# Changing an antibody Fv against a HicB family antitoxin

The target was a bacterial type II toxin-antitoxin system HicB family antitoxin: MHQTIKAFIHRENGHYIAECHEIAVVTQGKTIDEVVSNLQEAVALHLEGENLAEFNLAPHPTLLVTIELEPIPHAA

The starting Fv, with heavy (HC) and light (LC) chains each numbered sequentially, was: VH: QVQLVQSGAEVKKPGSSVKVSCKASGYTFTKYLMHWVRQAPGQGLEWIGVIDPKNGETAYNQKFKGRATITADKSTSTAYMELSSLRSEDTAVYYCARDVGRKPNIFSPLRVWGQGTLVTVSS VL: QIQLTQSPSSLSASVGDRVTITCSASSSILFVYWYQQKPGKAPKAWIYKDNPLQSGVPSRFSGSGSGTDYTLTISSLQPEDFATYYCQQQDDYPLTFGGGTKVEIK

However plausible they look, all structures and binding effects here were computed, not measured.

## Step 1: HC V100I + HC N105G + LC N51Y

For the HC V100I + HC N105G + LC N51Y variant, predicted binding was far better, and it became the baseline. In CDR-H3, HC Val100 had reached only target Leu45, whereas the longer isoleucine also covered Ala42 and His46 on that helix. HC Gly105 gave up the side-chain contacts with target Gln28 but kept the backbone hydrogen bond. LC Tyr51 traded bonds to the backbone of target Cys20 and His21 for one to Glu19, and lay against Glu19 and His21. Fuller packing probably helped, though no single change can take the credit.

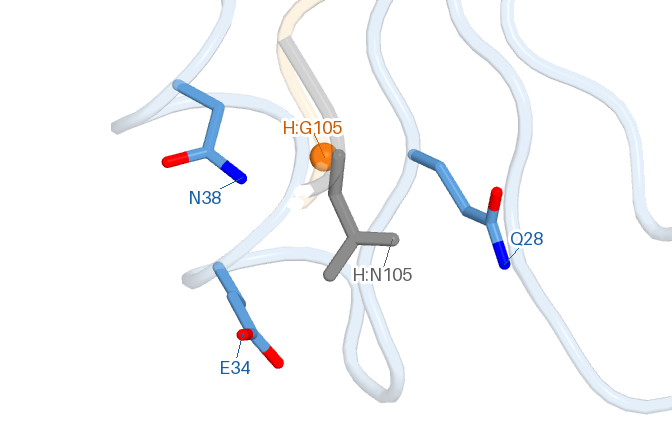
HC N105G is shown near target Gln28, Glu34 and Asn38, with the old side chain gray, the new residue orange and target residues blue. Here and below, any dashes link polar atoms that lie close in one sampled model; only those that persist from model to model count as bonds in the text.

## Step 2: HC G26H + HC I106L

In silico, the HC G26H + HC I106L variant's affinity declined relative to the baseline. HC Leu106 still met target Asn38 and Glu41 but missed Ala42, and neighboring HC Phe107 lost its backbone bond and packing with target Val26. HC His26 found no lasting partner. Isoleucine's branching may fit this helix better.

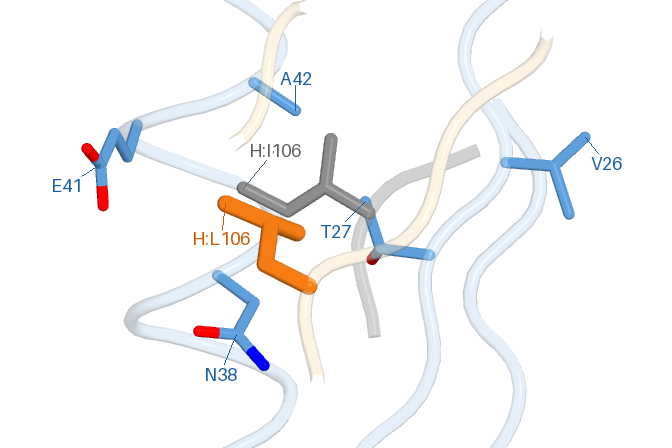
HC I106L is shown with target Val26, Asn38, Glu41 and Ala42.

## Step 3: LC P52L

Applied to the baseline, LC P52L was predicted to be binding-neutral and was set aside. Neither residue at this CDR-L2 position engaged the target consistently. Gains elsewhere, including a salt bridge from HC Arg111 to target Glu50, brought no clear benefit.

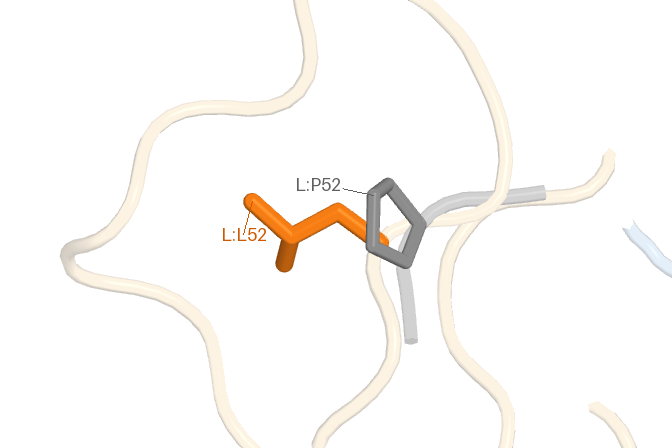
LC P52L is shown with no target residue close enough to draw.

## Step 4: HC I106Y + HC F107L + HC S108F + LC Y48I

Taking on HC I106Y + HC F107L + HC S108F + LC Y48I brought a large loss of predicted binding. The pose shifted, with HC Tyr106 retaining only target Asn38 and HC Leu107 merely grazing target Val26. HC Phe108 found new packing but gave up serine's bond to the backbone of target Ala24, while LC Ile48 lost target Glu19 and Val26. CDR-H3's backbone pairing with target Val26 and Gln28 broke, perhaps because the added rings displaced the loop.

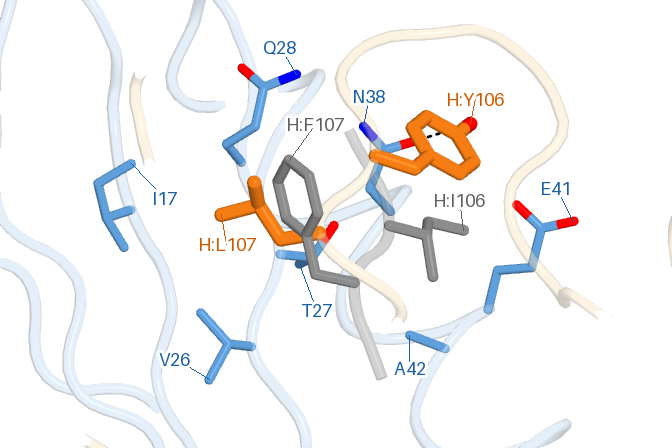
HC I106Y + HC F107L are shown with target Val26, Gln28, Asn38 and Ala42.

## Step 5: HC G105L + HC I106V + HC R111N + LC F31M

With HC G105L + HC I106V + HC R111N + LC F31M, computed binding came out far weaker than for the baseline. No reliable pose emerged, so the new contacts were unknown. The changes removed the glycine paired with target Gln28, shortened a helix contact, and replaced both the arginine against target His46 and Phe55 and a ring on target Val26.

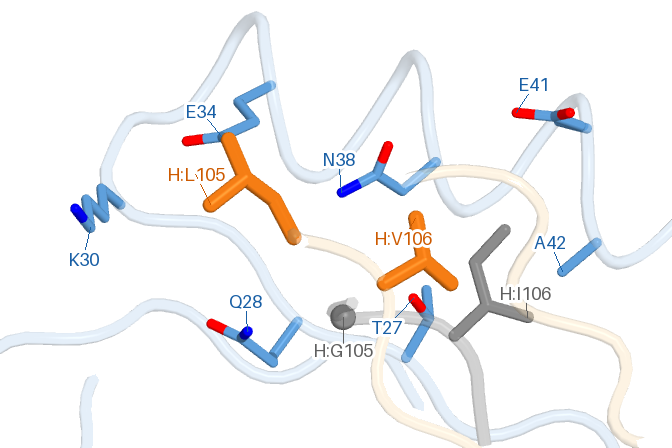
HC I106V + HC G105L are shown with target Gln28, Asn38, Glu41 and Ala42.

## Step 6: HC Y27R + HC G105L

With HC Y27R + HC G105L, the modelled binder held the target far less firmly. Again it could not be placed with confidence. HC Tyr27 had made no persistent contact, so suspicion fell on HC Leu105, which may have crowded the loop or restricted its backbone beside target Gln28.

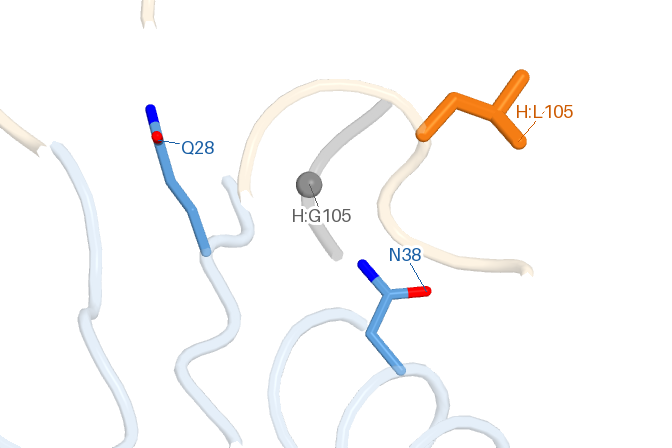
HC G105L is laid onto the earlier design's pose, near target Gln28 and Asn38.

## Step 7: HC G105F + HC I106V + HC R111A

For the HC G105F + HC I106V + HC R111A variant, predicted binding was far worse. The complex was too uncertain to interpret. A bulky replacement for HC Gly105 was again involved, although trimming HC Ile106 and removing the arginine that bonded to target His46 could also have mattered.

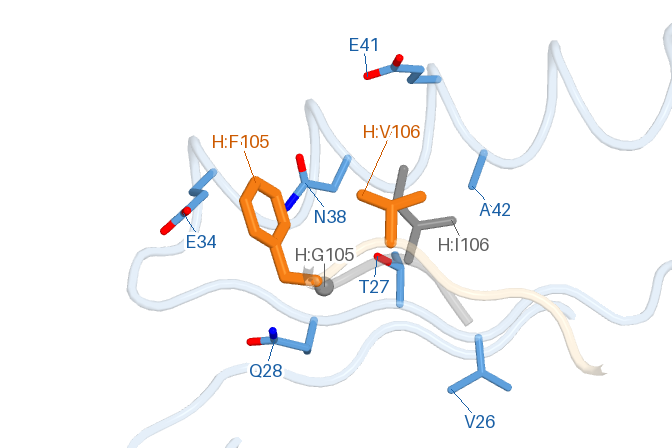
HC I106V + HC G105F are shown with target Gln28, Asn38, Glu41 and Ala42.

## Step 8: LC L30Q + LC P52L + LC Q54N + LC L95W

In silico, the affinity of LC L30Q + LC P52L + LC Q54N + LC L95W improved over the baseline, and all four were kept. LC Leu30 had brushed target Gln28, while the polar glutamine brushed Glu12, Asn13 and Ile17 instead. The other three made no steady contact. HC Arg111 regained its salt bridge to target Glu50, but that had also happened in the neutral step 3, so the contacts did not explain the gain.

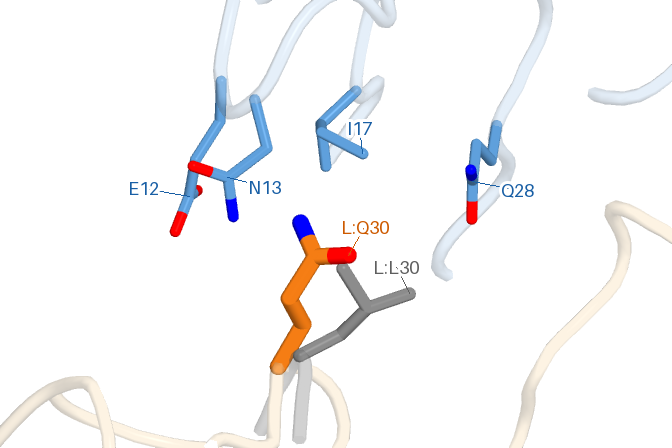
LC L30Q is shown with target Glu12, Asn13, Ile17 and Gln28.

## Step 9: HC G26A + HC Y27W + HC Y32R + LC Y51E

Applied to the baseline, HC G26A + HC Y27W + HC Y32R + LC Y51E disfavored predicted binding. HC Ala26 stayed peripheral. HC Trp27 leaned on target Glu48 and HC Arg32 formed a salt bridge with it, but HC Lys31 lost its own. LC Glu51 forfeited tyrosine's bond and packing with target Glu19, plausibly through repulsion between the carboxylates.

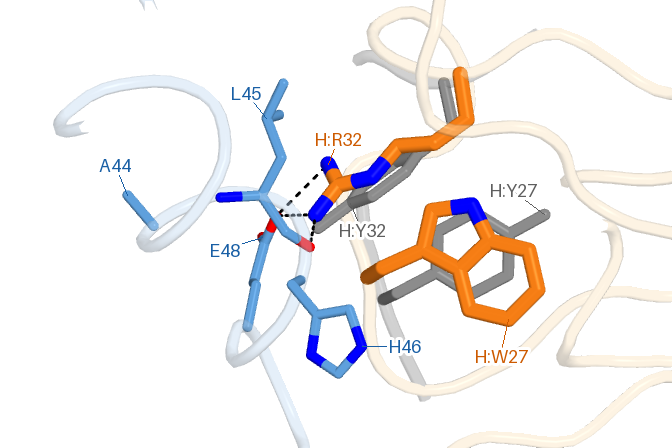
HC Y32R + HC Y27W are shown with target Ala44, Leu45, His46 and Glu48.

## Step 10: HC N55D

Taking on HC N55D left predicted binding essentially unchanged, and the baseline stood. This CDR-H2 position had no regular target partner as either amide or acid, so the charge presumably had little to act on.

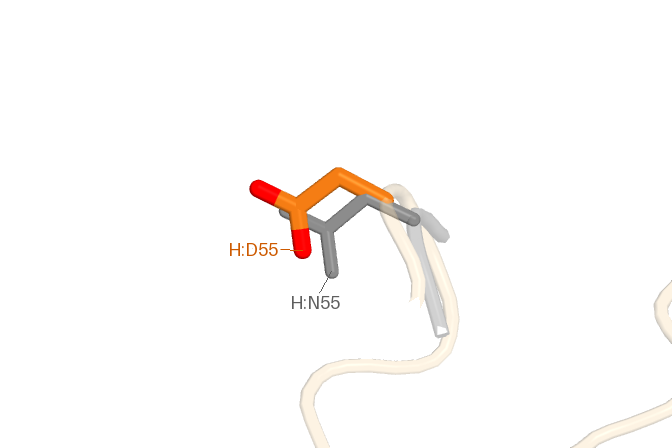
HC N55D is shown with no target residue near enough to draw.

## Step 11: HC P109K

With HC P109K, computed binding came out far weaker than for the baseline. HC Pro109 had rested against target Ala24, and the lysine variant gave no trustworthy pose. Proline probably braced CDR-H3 while supplying a compact nonpolar contact, roles poorly suited to a flexible, charged residue.

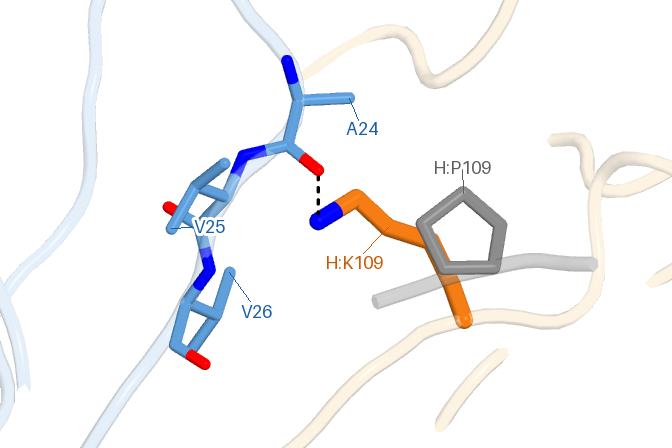
HC P109K is shown with target Ala24, Val25 and Val26.

## Step 12: HC Y32R + LC Y48T

With HC Y32R + LC Y48T, the binder was predicted to hold the target far less firmly. The framework residue LC Tyr48 had bonded to target Glu19 and covered Glu19 and Val26, whereas the short threonine only skimmed Ala24. HC Arg32 formed a salt bridge with target Glu48, but HC Thr28 lost its bond there. As in step 9, the new charge pair apparently could not offset the losses.

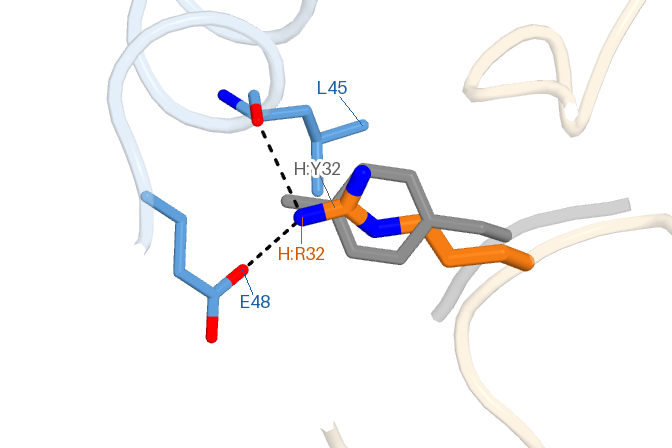
HC Y32R is shown with target Leu45 and Glu48.

## Step 13: LC D50S + LC Q90D

For the LC D50S + LC Q90D variant, predicted binding was better, and it became the baseline. Neither position engaged the target steadily, before or after. LC Tyr48 switched its hydrogen bond from target Glu19 to the Cys20 backbone, HC Phe107 gained target Gln28, and HC Arg111 bonded to the backbone of target His46, while some other contacts lapsed. Removing LC Asp50 may have eased repulsion from an acidic surface, but the changes were not tested separately.

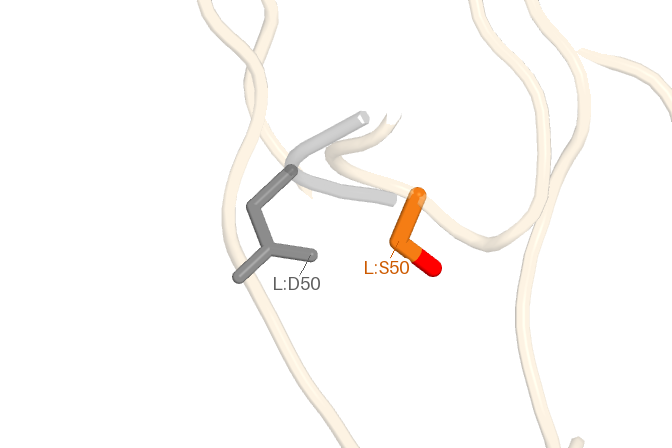
LC D50S is shown with the old binder laid onto the new pose and no target residue close enough to draw.

## Step 14: HC I100Y + HC S108K

In silico, the HC I100Y + HC S108K variant's affinity fell far below the baseline's. No dependable pose remained. HC Ile100 had fitted against target Leu45 and His46, and HC Ser108 had bonded to the backbone of target Ala24. Either site may have lacked room for the larger residue.

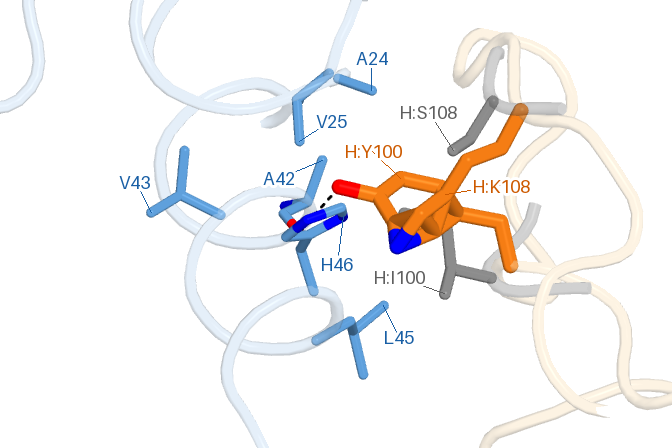
HC I100Y + HC S108K are shown with target Ala24, Val25, Leu45 and His46.

## Step 15: HC I106G

Applied to the baseline, HC I106G strongly disfavored predicted binding. Removing the side chain that lay against target Asn38, Glu41 and Ala42 was enough to leave the pose uncertain. Isoleucine likely anchored the loop there, and glycine may also have loosened the backbone.

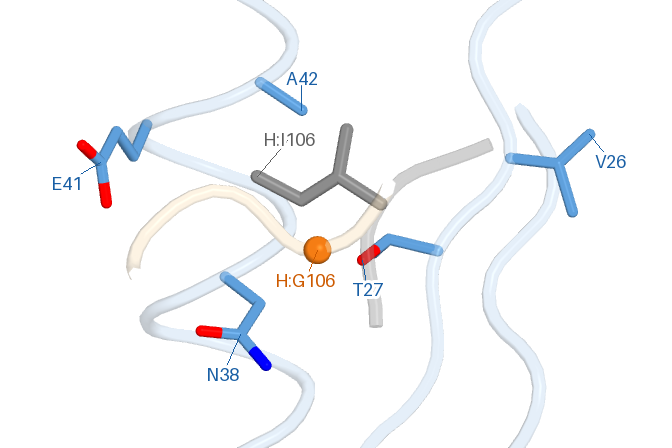
HC I106G is shown with target Asn38, Glu41 and Ala42.

## Step 16: HC K31N

Taking on HC K31N improved predicted binding, and the change was kept. HC Lys31 had lain against target Leu45, which asparagine hardly reached, and HC Tyr32 lost some packing with target Glu48. These contacts did not account for the improvement.

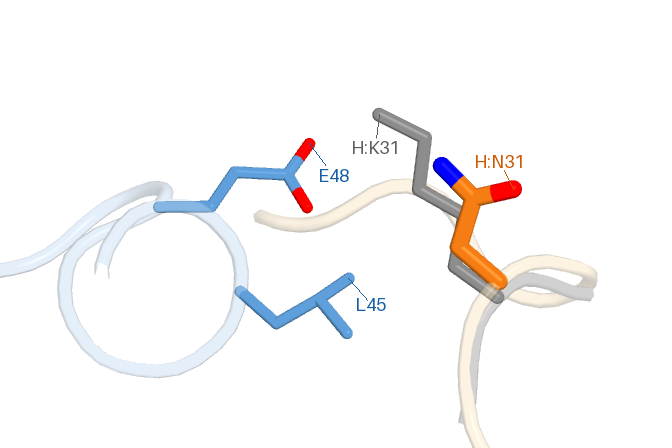
HC K31N is shown with target Leu45 and Glu48.

## Step 17: LC F31I

With LC F31I, computed binding came out weaker than for the baseline, so phenylalanine stayed. Its ring had reached target Val26 in this baseline, whereas isoleucine scarcely did. LC Tyr48 also exchanged its bonds to the backbone of target Cys20 and Ile23 for contact with Glu19, suggesting that the ring helped organize this patch.

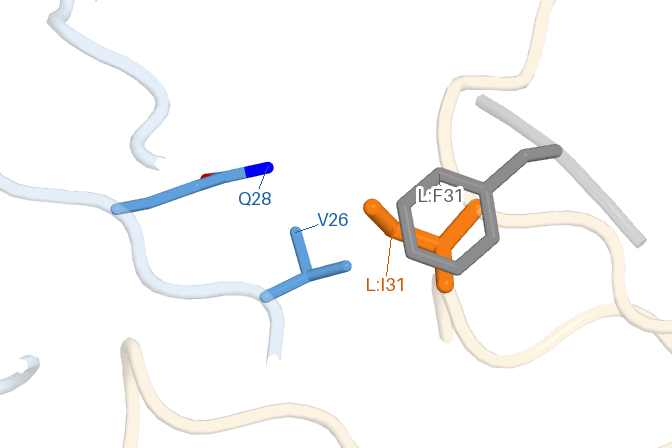
LC F31I is shown with target Val26 and Gln28.

## The resulting design

The best design combined steps 1, 8, 13 and 16, and was predicted, with a confident interface, to bind far better than the start: VH: QVQLVQSGAEVKKPGSSVKVSCKASGYTFTNYLMHWVRQAPGQGLEWIGVIDPKNGETAYNQKFKGRATITADKSTSTAYMELSSLRSEDTAVYYCARDIGRKPGIFSPLRVWGQGTLVTVSS VL: QIQLTQSPSSLSASVGDRVTITCSASSSIQFVYWYQQKPGKAPKAWIYKSYLLNSGVPSRFSGSGSGTDYTLTISSLQPEDFATYYCQQDDDYPWTFGGGTKVEIK

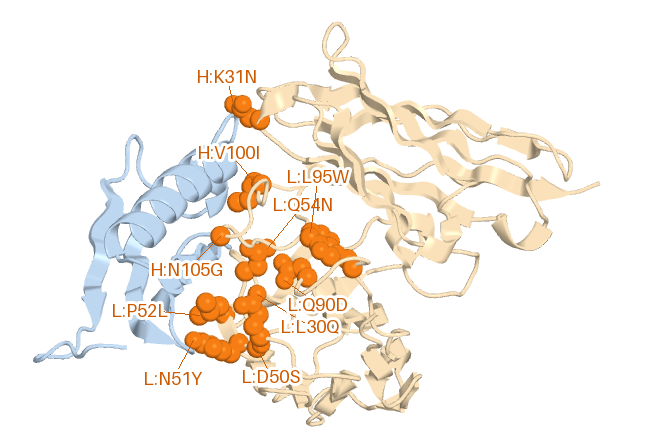
The whole final complex is shown with the target pale blue, the binder pale orange and side chains that differ from the start as orange spheres.

The predictions favored a CDR-H3 that paired its backbone with target Val26 and Gln28, using a minimal HC Gly105, aromatic HC Phe107, small polar HC Ser108 and rigid HC Pro109. Branched aliphatic side chains at HC Ile100 and HC Ile106 suited the target helix from Asn38 to His46. Around this core, basic HC Arg102 and HC Lys103 met target Glu41, HC Arg111 met target Glu50, and HC Tyr32 bonded to target Leu45 and Glu48. The target surface from Glu19 to Val26 favored rings at LC Phe31, LC Tyr48 and LC Tyr51, alongside basic LC Lys49.

Single changes argued against stripping HC Ile106, putting lysine at HC Pro109 or shrinking LC Phe31 to isoleucine. Less directly, combined changes argued against bulk at HC positions 100, 105 and 108, and against giving up the interface tyrosines, even where a salt bridge resulted.